# Mutating a nanobody against a DUF2513 domain-containing protein

Target, a DUF2513 domain-containing protein: MKRNWDLIRLILIAVEENEDHNKTITDKDIPGHDPALVAYQMRLLKEAGLVDAHCVAFTSEPGECFVFSLTWEGHEFLDQIRSKTLWNKTVGVIQEKGLDLSFSTIKAAAAAVAKSLINF

Starting nanobody: EVQLVESGGGLVQAGDSLRLSCTASGRTSRIFAMAWFRQAPGKEREFVSVINARAGLFDYADSVRGRFSISADSAKNTVYLQMNSLKPEDTAVYYCAVREPGTGIGYADEKGYSHWGQGTQVTVSS

Backbone model:
């Protein structure tokens, strides 16, 4: 299984939009996506320090994850990519340069796209 | 205490379009996603579509993919099901339902839904 940045973005949005702070977002709560792939992204987001989550991933079955909230760094990252318009431009800039999507290329490209839209 | 009111059902001919609405009221802040299910006579209730409009997430049953479209107006707590290219096999009572997150139950399984509307009849004649 691979990192899926479009799905990562959607997971972060779903976690932020959850108004019931007593409820978690699970890998079965993301419509249109395979729960096994969702759980994989959630585990990676926890490892990267972007979400607070509990994941069970050590069996032959697909891992299960329960995401409680975004971390501070999770919020900072999502603020750069929440807008669908900015996200599409960010991905486009990276791909036009022949680069792979990564945490560092996304952050750099998103900052550059945001700067180009602000015209003083 | 969520209440769901469906509307837009009716009798149409094969190939026609119909738009269903579902408006939620009451404790709507606990709604994570809204879905449509349907039940044809003598059959089990089946998943049609689901949306989390705030997160931009949605899905469809394979039998309606490409023909039906789900959307939402979050300001009105309303979900729409646009049904195009209707077939006689789409004839059913259509139910709106809401779910909370964290049930551990898949979004296509009716057991994951906490509140249901009374349903609206859709009849497609050939």
């Amino acid at each position: 299984m691979k990192r899926n940045w479009d799905l990562i973005r959607l997971i972060l949005i779903a976690v932020e939009e959850n108004e019931d702070h007593n409820k978690t977002i699970t890998d079965k709560d993301i419509p249109g996506h395979d729960p096994a792939l969702v759980a994989y992204q959630m585990r990676l987001l926890k490892e990267a320090g972007l979400v607070d989550a509990h994941c069970v991933a050590f069996t032959s079955e697909p891992g299960e994850c329960f995401v409680f909230s975004l971390t501070w760094e999770g919020h900072e990252f999502l603020d750069q990519i929440r807008s669908k318009t900015l996200w599409n431009k960010t991905v486009g800039v990276i791909q036009e340069k022949g680069l792979d999507l990564s945490f560092s290329t996304i952050k750099a490209a998103a900052a550059a796209v945001a700067k180009s839209l602000i015209n003083f | 205490e969520v209440q769901l009111v469906e509307s837009g059902g009716g009798l149409v001919q094969a190939g026609d379009s119909l738009r269903l609405s579902c408006t939620a009221s009451g404790r709507t802040s606990r709604i994570f996603a809204m879905a449509w299910f349907r039940q044809a006579p003598g059959k089990e209730r089946e998943f049609v579509s689901v949306i989390n409009a705030r997160a931009g997430l949605f899905d469809y049953a394979d039998s309606v993919r490409g023909r039906f479209s789900i959307s939402a107006d979050s300001a009105k707590n309303t979900v729409y099901l646009q049904m195009n290219s209707l077939k006689p096999e789409d004839t059913a009572v259509y139910y709106c339902a809401v779910r909370e997150p964290g049930t551990g139950i898949g979004y296509a399984d009716e057991k994951g839904y906490s509140h249901w509307g009374q349903g609206t009849q859709v009849t497609v004649s050939s």

Numbering runs sequentially along each chain rather than following an antibody scheme. The site includes the target's helical residues Leu10, Ile13, Ala14 and Glu17, the loop from Asn18 to His33, and Pro35. All three of the nanobody's binding loops, CDR1, CDR2 and CDR3, reach it.

Every structure and binding effect here comes from computation, not experiment. Each mutant of the nanobody is compared with the parent sequence, the best design so far, which changes only when a mutant is said to replace it.

## CDR2 and CDR3 around the target's Lys28 and Pro31

Would the I105F mutant be a stronger or a weaker candidate for binding the target?

Prediction: Much weaker, it seems. Ile105 in CDR3 only grazes the target's Lys28, and with phenylalanine there the nanobody has no reliable docked position. So slight a contact does not explain the loss, though the ring may disturb the loop's shape.

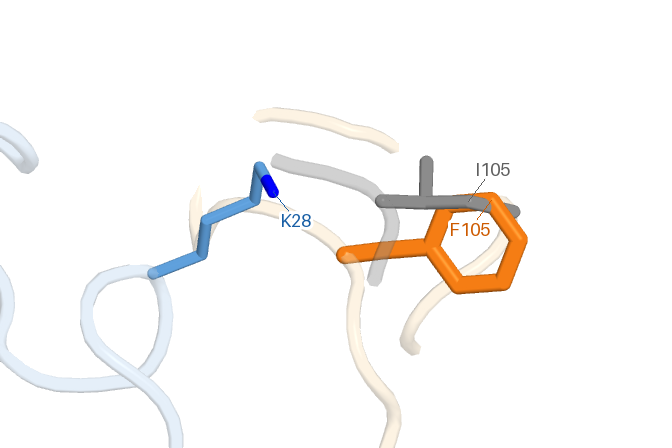
I105F near the target's Lys28, with the old side chain gray, the new one orange and target residues blue. Here and below, any dashes link polar atoms that lie close in one sampled model; the description keeps to bonds found in a majority of the models.

Can L57Y+Y107L be expected to benefit engagement of the target?

Prediction: No, it is highly detrimental. Leu57 in CDR2 rests against the target's Leu10, Ile30 and Pro31. Tyr107 in CDR3 shares the last two and hydrogen-bonds to the backbone of target Gly32. The mutant has no convincing placement, and either change could upset this largely nonpolar patch.

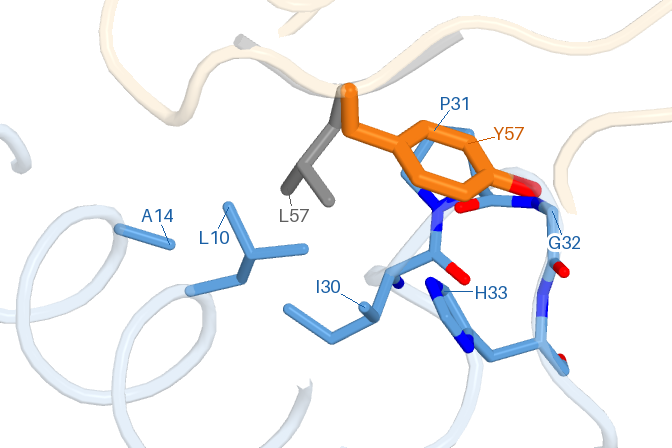
L57Y, overlaid on the parent's pose, near target Leu10, Ile30 and Pro31.

A colleague expects D59N to bind more poorly than the parent sequence. Do the predictions agree?

Prediction: Yes, they do. Asn59 in CDR2 lies against the target's Pro31 and Gly32 just as aspartate does, but the binder's Arg54 loses its salt bridge to target Glu17. Removing the charge may affect the loop indirectly.

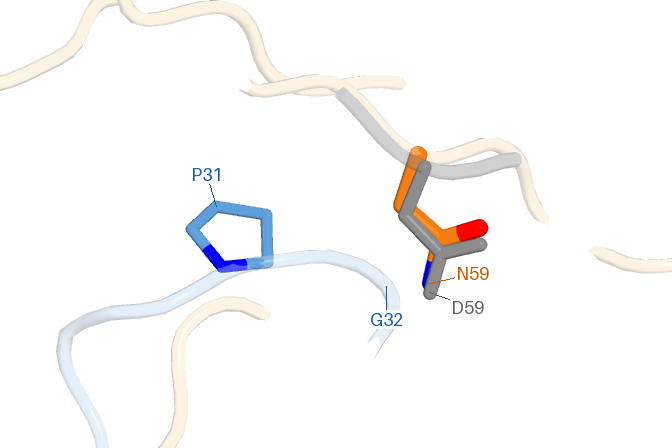
D59N beside target Pro31 and Gly32.

## CDR1 and its neighbours at the target's helix and loop

How does S29A+F32W stack up against the parent sequence on predicted binding?

Prediction: Ahead of it, and it becomes the new parent. In CDR1, Phe32 covers the target's Ile25 and Asp29. Tryptophan keeps both, reaches target Ala14 and Asn18, and hydrogen-bonds to the Asp29 backbone. The binder's Ser29 merely brushes target Glu19, and alanine makes no lasting contact. The larger ring, with its NH donor, is the likelier contributor, though the mutations are not separated.

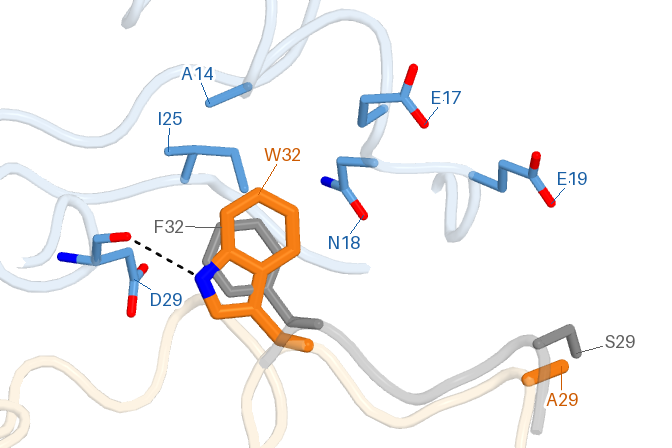
S29A+F32W near target Ala14, Asn18, Glu19, Ile25 and Asp29.

What would you expect W32S+G106Y to do to the strength of binding?

Prediction: Probably weaken it. Serine gives up the packing and hydrogen bond of Trp32. In CDR3, Tyr106 settles against the target's Lys28 and Pro35, where glycine hardly reaches Lys28, but this apparently cannot make up for the missing tryptophan.

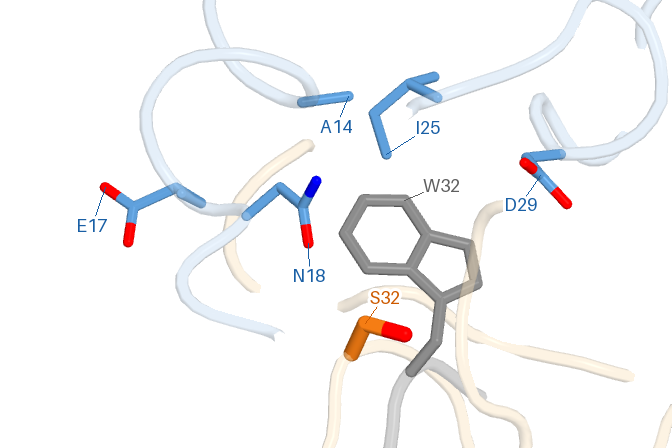
W32S beside target Ala14, Asn18, Ile25 and Asp29.

What is the net predicted effect on binding of A55N+L57K?

Prediction: A large net loss. In CDR2, Ala55 sits on the target's Ala14, and Leu57 on its Ile30 and Pro31. The mutant cannot be placed with confidence. An amide and a charge probably suit this nonpolar surface poorly, though their separate costs are unknown.

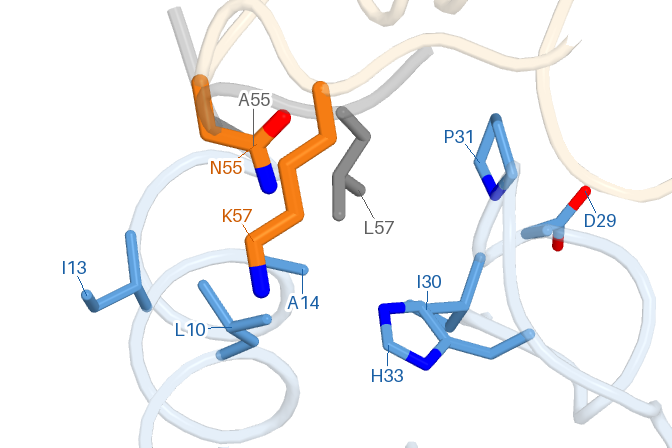
A55N+L57K, overlaid on the parent's pose, near target Ala14, Ile30 and Pro31.

Would G102L+G104W be a stronger or a weaker candidate for binding?

Prediction: Far weaker, it seems. The backbone of Gly102 in CDR3 hydrogen-bonds to the target's Thr24 and Asp29, while Gly104 skims its Lys28. No dependable pose emerges for the mutant, perhaps because bulky side chains keep the loop from approaching so closely.

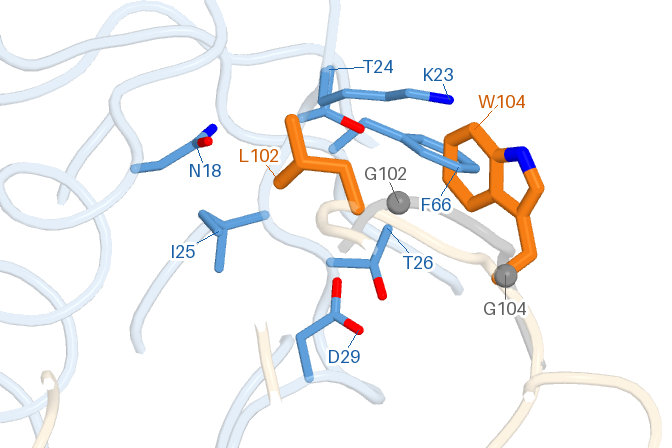
G102L+G104W, overlaid on the parent's pose, near target Thr24, Thr26 and Asp29.

Can W32F+I105L be regarded as likely to help engagement of the target?

Prediction: No, it is detrimental. Phe32 retains the target's Ile25 and Asp29 but loses Ala14, Asn18 and the hydrogen bond. Leu105, like isoleucine, scarcely meets target Lys28. The binder's Arg99 and Gly104 gain hydrogen bonds to Lys28, while Tyr107 loses its bond to target Gly32. The smaller ring is a plausible cause.

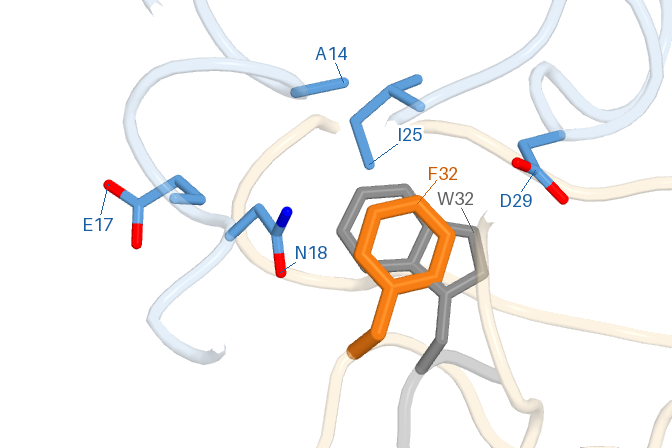
W32F beside target Ala14, Asn18, Ile25 and Asp29.

Is my colleague right to expect poorer binding from W32Y+E100G?

Prediction: Yes, and by a wide margin. The mutant replaces the well-packed Trp32 and removes the salt bridge from Glu100 in CDR3 to the target's Lys23. Its position on the target is uncertain, and either mutation could be responsible.

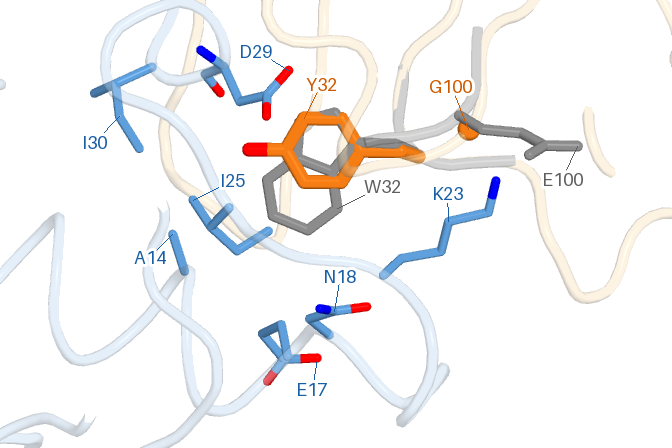
W32Y+E100G, overlaid on the parent's pose, near target Lys23, Ile25 and Asp29.

## CDR2 and CDR3 along the target's loop

How does L57F+G104D compare with the parent sequence on modelled binding?

Prediction: Far behind it, with no trustworthy pose. Phenylalanine may crowd the target's Ile30 and Pro31, where Leu57 fits. Aspartate at 104 might seem a partner for target Lys28, but nothing here shows such a pairing.

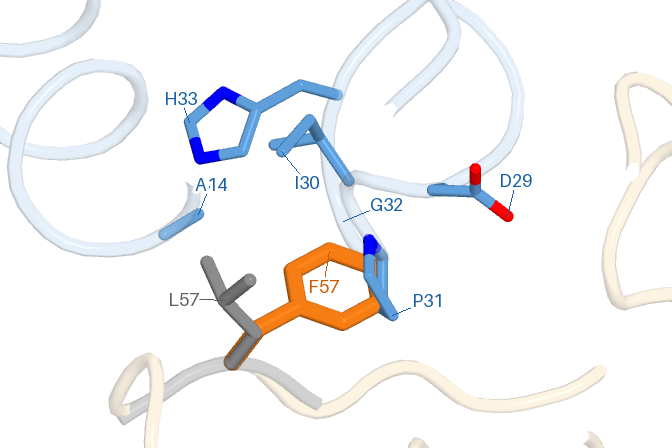
L57F, overlaid on the parent's pose, near target Ala14, Ile30 and Pro31.

What would you expect G106Y alone to do to binding?

Prediction: Probably strengthen it, so this mutant becomes the parent. Glycine offers only a glancing contact with the target's Lys28, whereas tyrosine lies against its Pro35. Neighbouring Tyr107 also gains a backbone-to-backbone hydrogen bond with Lys28. Aromatic rings pack well against proline, which may explain the gain. The result also points to W32S as the liability in W32S+G106Y.

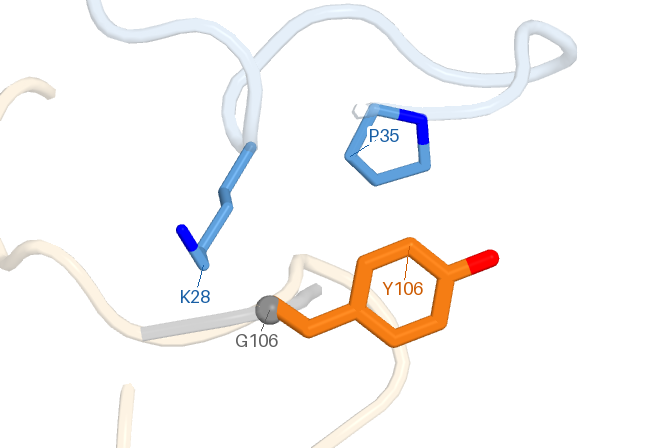
G106Y beside target Lys28 and Pro35.

What net effect on binding is computed for F58Y+G102S?

Prediction: A net loss. Either ring at 58 in CDR2 only skirts the target's Pro31 and Gly32. Ser102 keeps the backbone hydrogen bonds to target Thr24 and Asp29 and adds packing against Thr24. These contacts leave the loss unexplained, though the loop may prefer glycine's conformational freedom.

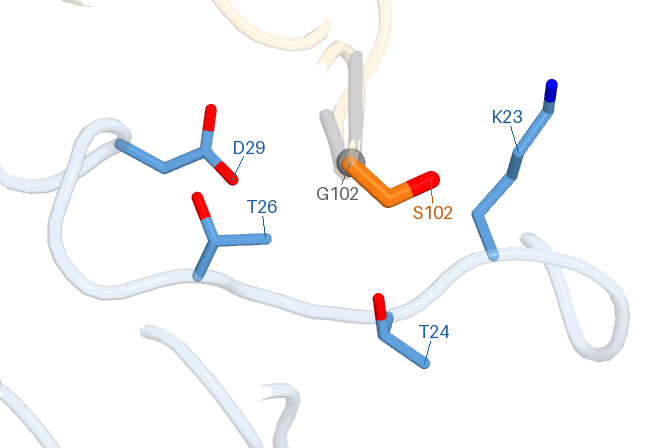
G102S near target Thr24 and Asp29.

Would A29F+G104R be a stronger or a weaker candidate for binding?

Prediction: Weaker, it seems. Phe29, like alanine, is barely in reach of the target's Glu19. Arg104 extends to target Phe66, and the binder's Arg99 and Thr103 gain hydrogen bonds. However, Pro101 leaves target Ile25, and Tyr107 loses its backbone bond to target Lys28. CDR3 may be shifting unfavorably, though neither mutation is tested alone.

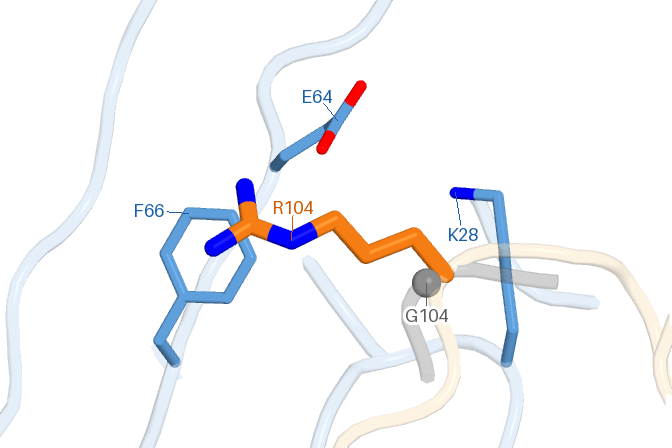
G104R near target Lys28, Glu64 and Phe66.

## The target's helix and the surface from Ile25 to Gly32

Can L57F alone be expected to benefit engagement of the target?

Prediction: No, it is strongly detrimental. Phenylalanine keeps leucine's contacts with the target's Leu10, Ile30 and Pro31 and adds Ala14 and His33. Touching more of the target need not mean fitting better: the ring may be too large or rigid for this space. That reading also suits the earlier aromatic mutants at 57.

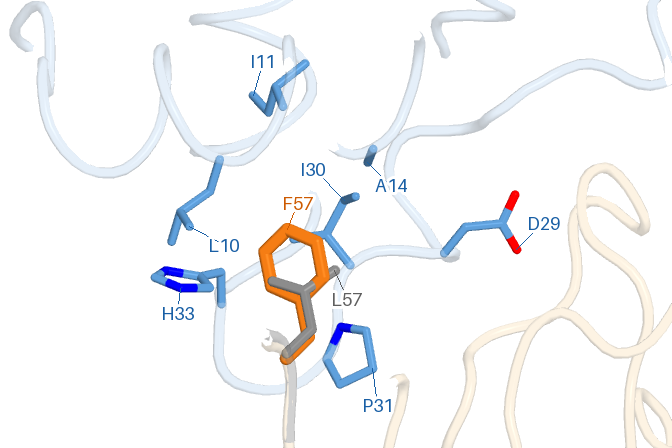
L57F among target Leu10, Ala14, Ile30, Pro31 and His33.

My colleague suspects that R54G+Y107F binds more poorly than the parent sequence. What would you expect?

Prediction: Much poorer binding, with no credible docking. Glycine removes the salt bridges from Arg54 in CDR2 to the target's Glu17 and Glu19. Phenylalanine lacks the Tyr107 hydroxyl, the likely donor to the backbone of target Gly32. Either polar anchor could matter.

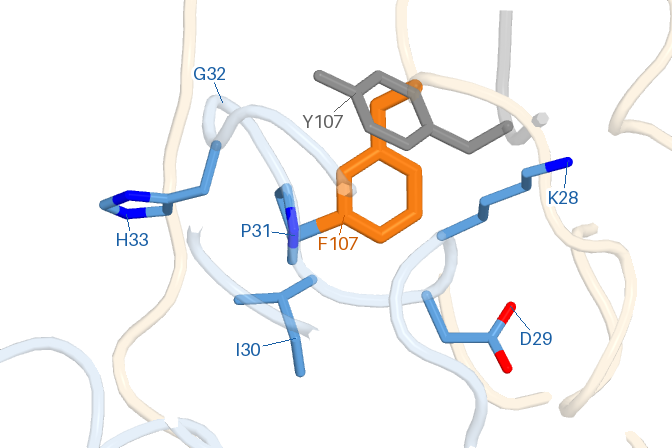
Y107F near target Lys28, Ile30, Pro31 and Gly32.

How does W32L stack up against the parent sequence on predicted binding?

Prediction: Far behind it. Leucine touches the target's Ile25 and Asp29, but cannot reach Ala14 or Asn18 or replace tryptophan's hydrogen bond. The binder's Pro101 also loses Ile25, and Gly102 its bond to Asp29. This lone mutation suggests that nonpolar character is not enough at 32.

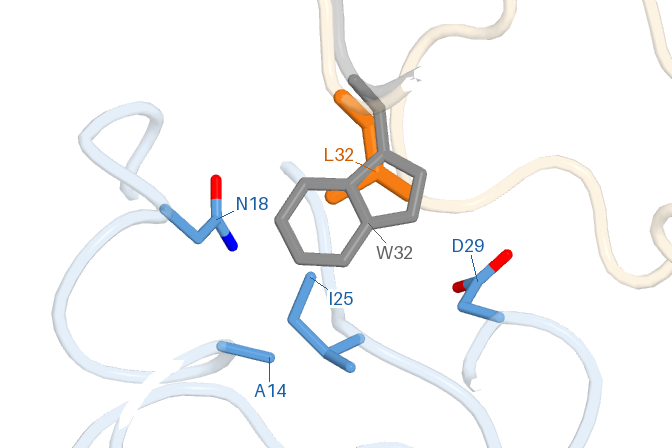
W32L beside target Ala14, Asn18, Ile25 and Asp29.

What would you expect I105W+Y107M to do to binding?

Prediction: Probably weaken it greatly, and no firm pose is found. Methionine lacks the ring and hydroxyl that Tyr107 presents to the target's Ile30, Pro31 and Gly32. Tryptophan puts an aromatic group at 105, near target Lys28, where phenylalanine already fares badly. Both may contribute.

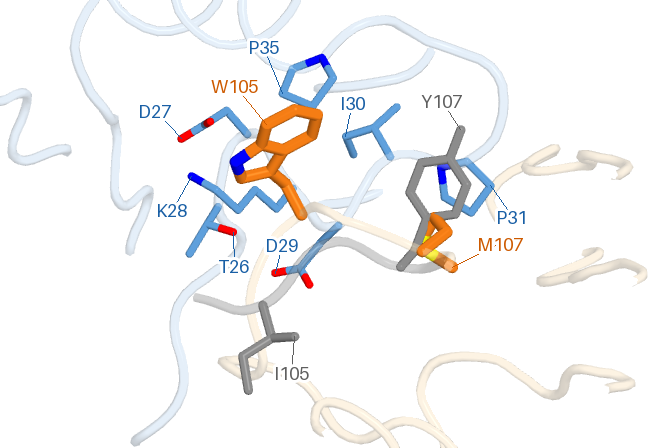
I105W+Y107M, overlaid on the parent's pose, near target Lys28, Ile30 and Pro31.

What is the net predicted effect on binding of A55M+P101A?

Prediction: A net gain, and the mutant replaces the parent. Ala55 reaches only the target's Ala14, while methionine spreads across Leu10, Ile13 and Ala14. Ala101 gives up proline's packing against target Lys23 and Ile25. Elsewhere, Tyr106 gains target Lys28, while Arg54, Leu57 and Asp59 each lose some packing. A flexible nonpolar side chain plausibly suits the helix, but neither mutation can claim the gain alone.

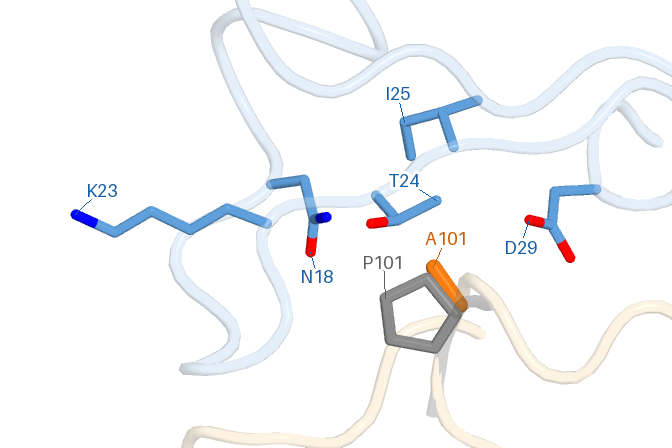
P101A near target Asn18, Lys23, Thr24, Ile25 and Asp29.

## The whole interface

The best design carries S29A+F32W+A55M+P101A+G106Y. It has a confidently modelled interface and is predicted to bind far better than the starting nanobody.

Final nanobody: EVQLVESGGGLVQAGDSLRLSCTASGRTARIWAMAWFRQAPGKEREFVSVINARMGLFDYADSVRGRFSISADSAKNTVYLQMNSLKPEDTAVYYCAVREAGTGIYYADEKGYSHWGQGTQVTVSS

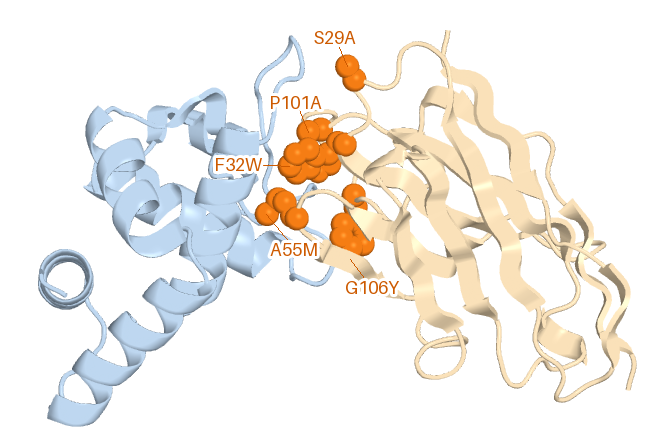
The final complex, with the target pale blue, the binder pale orange and side chains that differ from the start as orange spheres.

The predictions favor tryptophan at binder position 32, spanning the target's Ala14 and Ile25 and hydrogen-bonding to its Asp29 backbone. They favor aliphatic side chains in CDR2: leucine at 57 against target Leu10 and Pro31 and, less certainly, methionine at 55 along the helix. In CDR3 they favor tyrosine at 106 against target Pro35, and support keeping Tyr107 against target Ile30, Pro31 and Gly32. The binder's Arg54 and Arg99 supply salt bridges to target Glu17 and Asp29, and aspartate is preferred to asparagine at 59.

The predictions argue against smaller residues at 32 and aromatic rings at 57 or 105. They also caution against a charge at 57 or replacing Gly102, Gly104 or Tyr107, although that evidence comes only from paired mutations.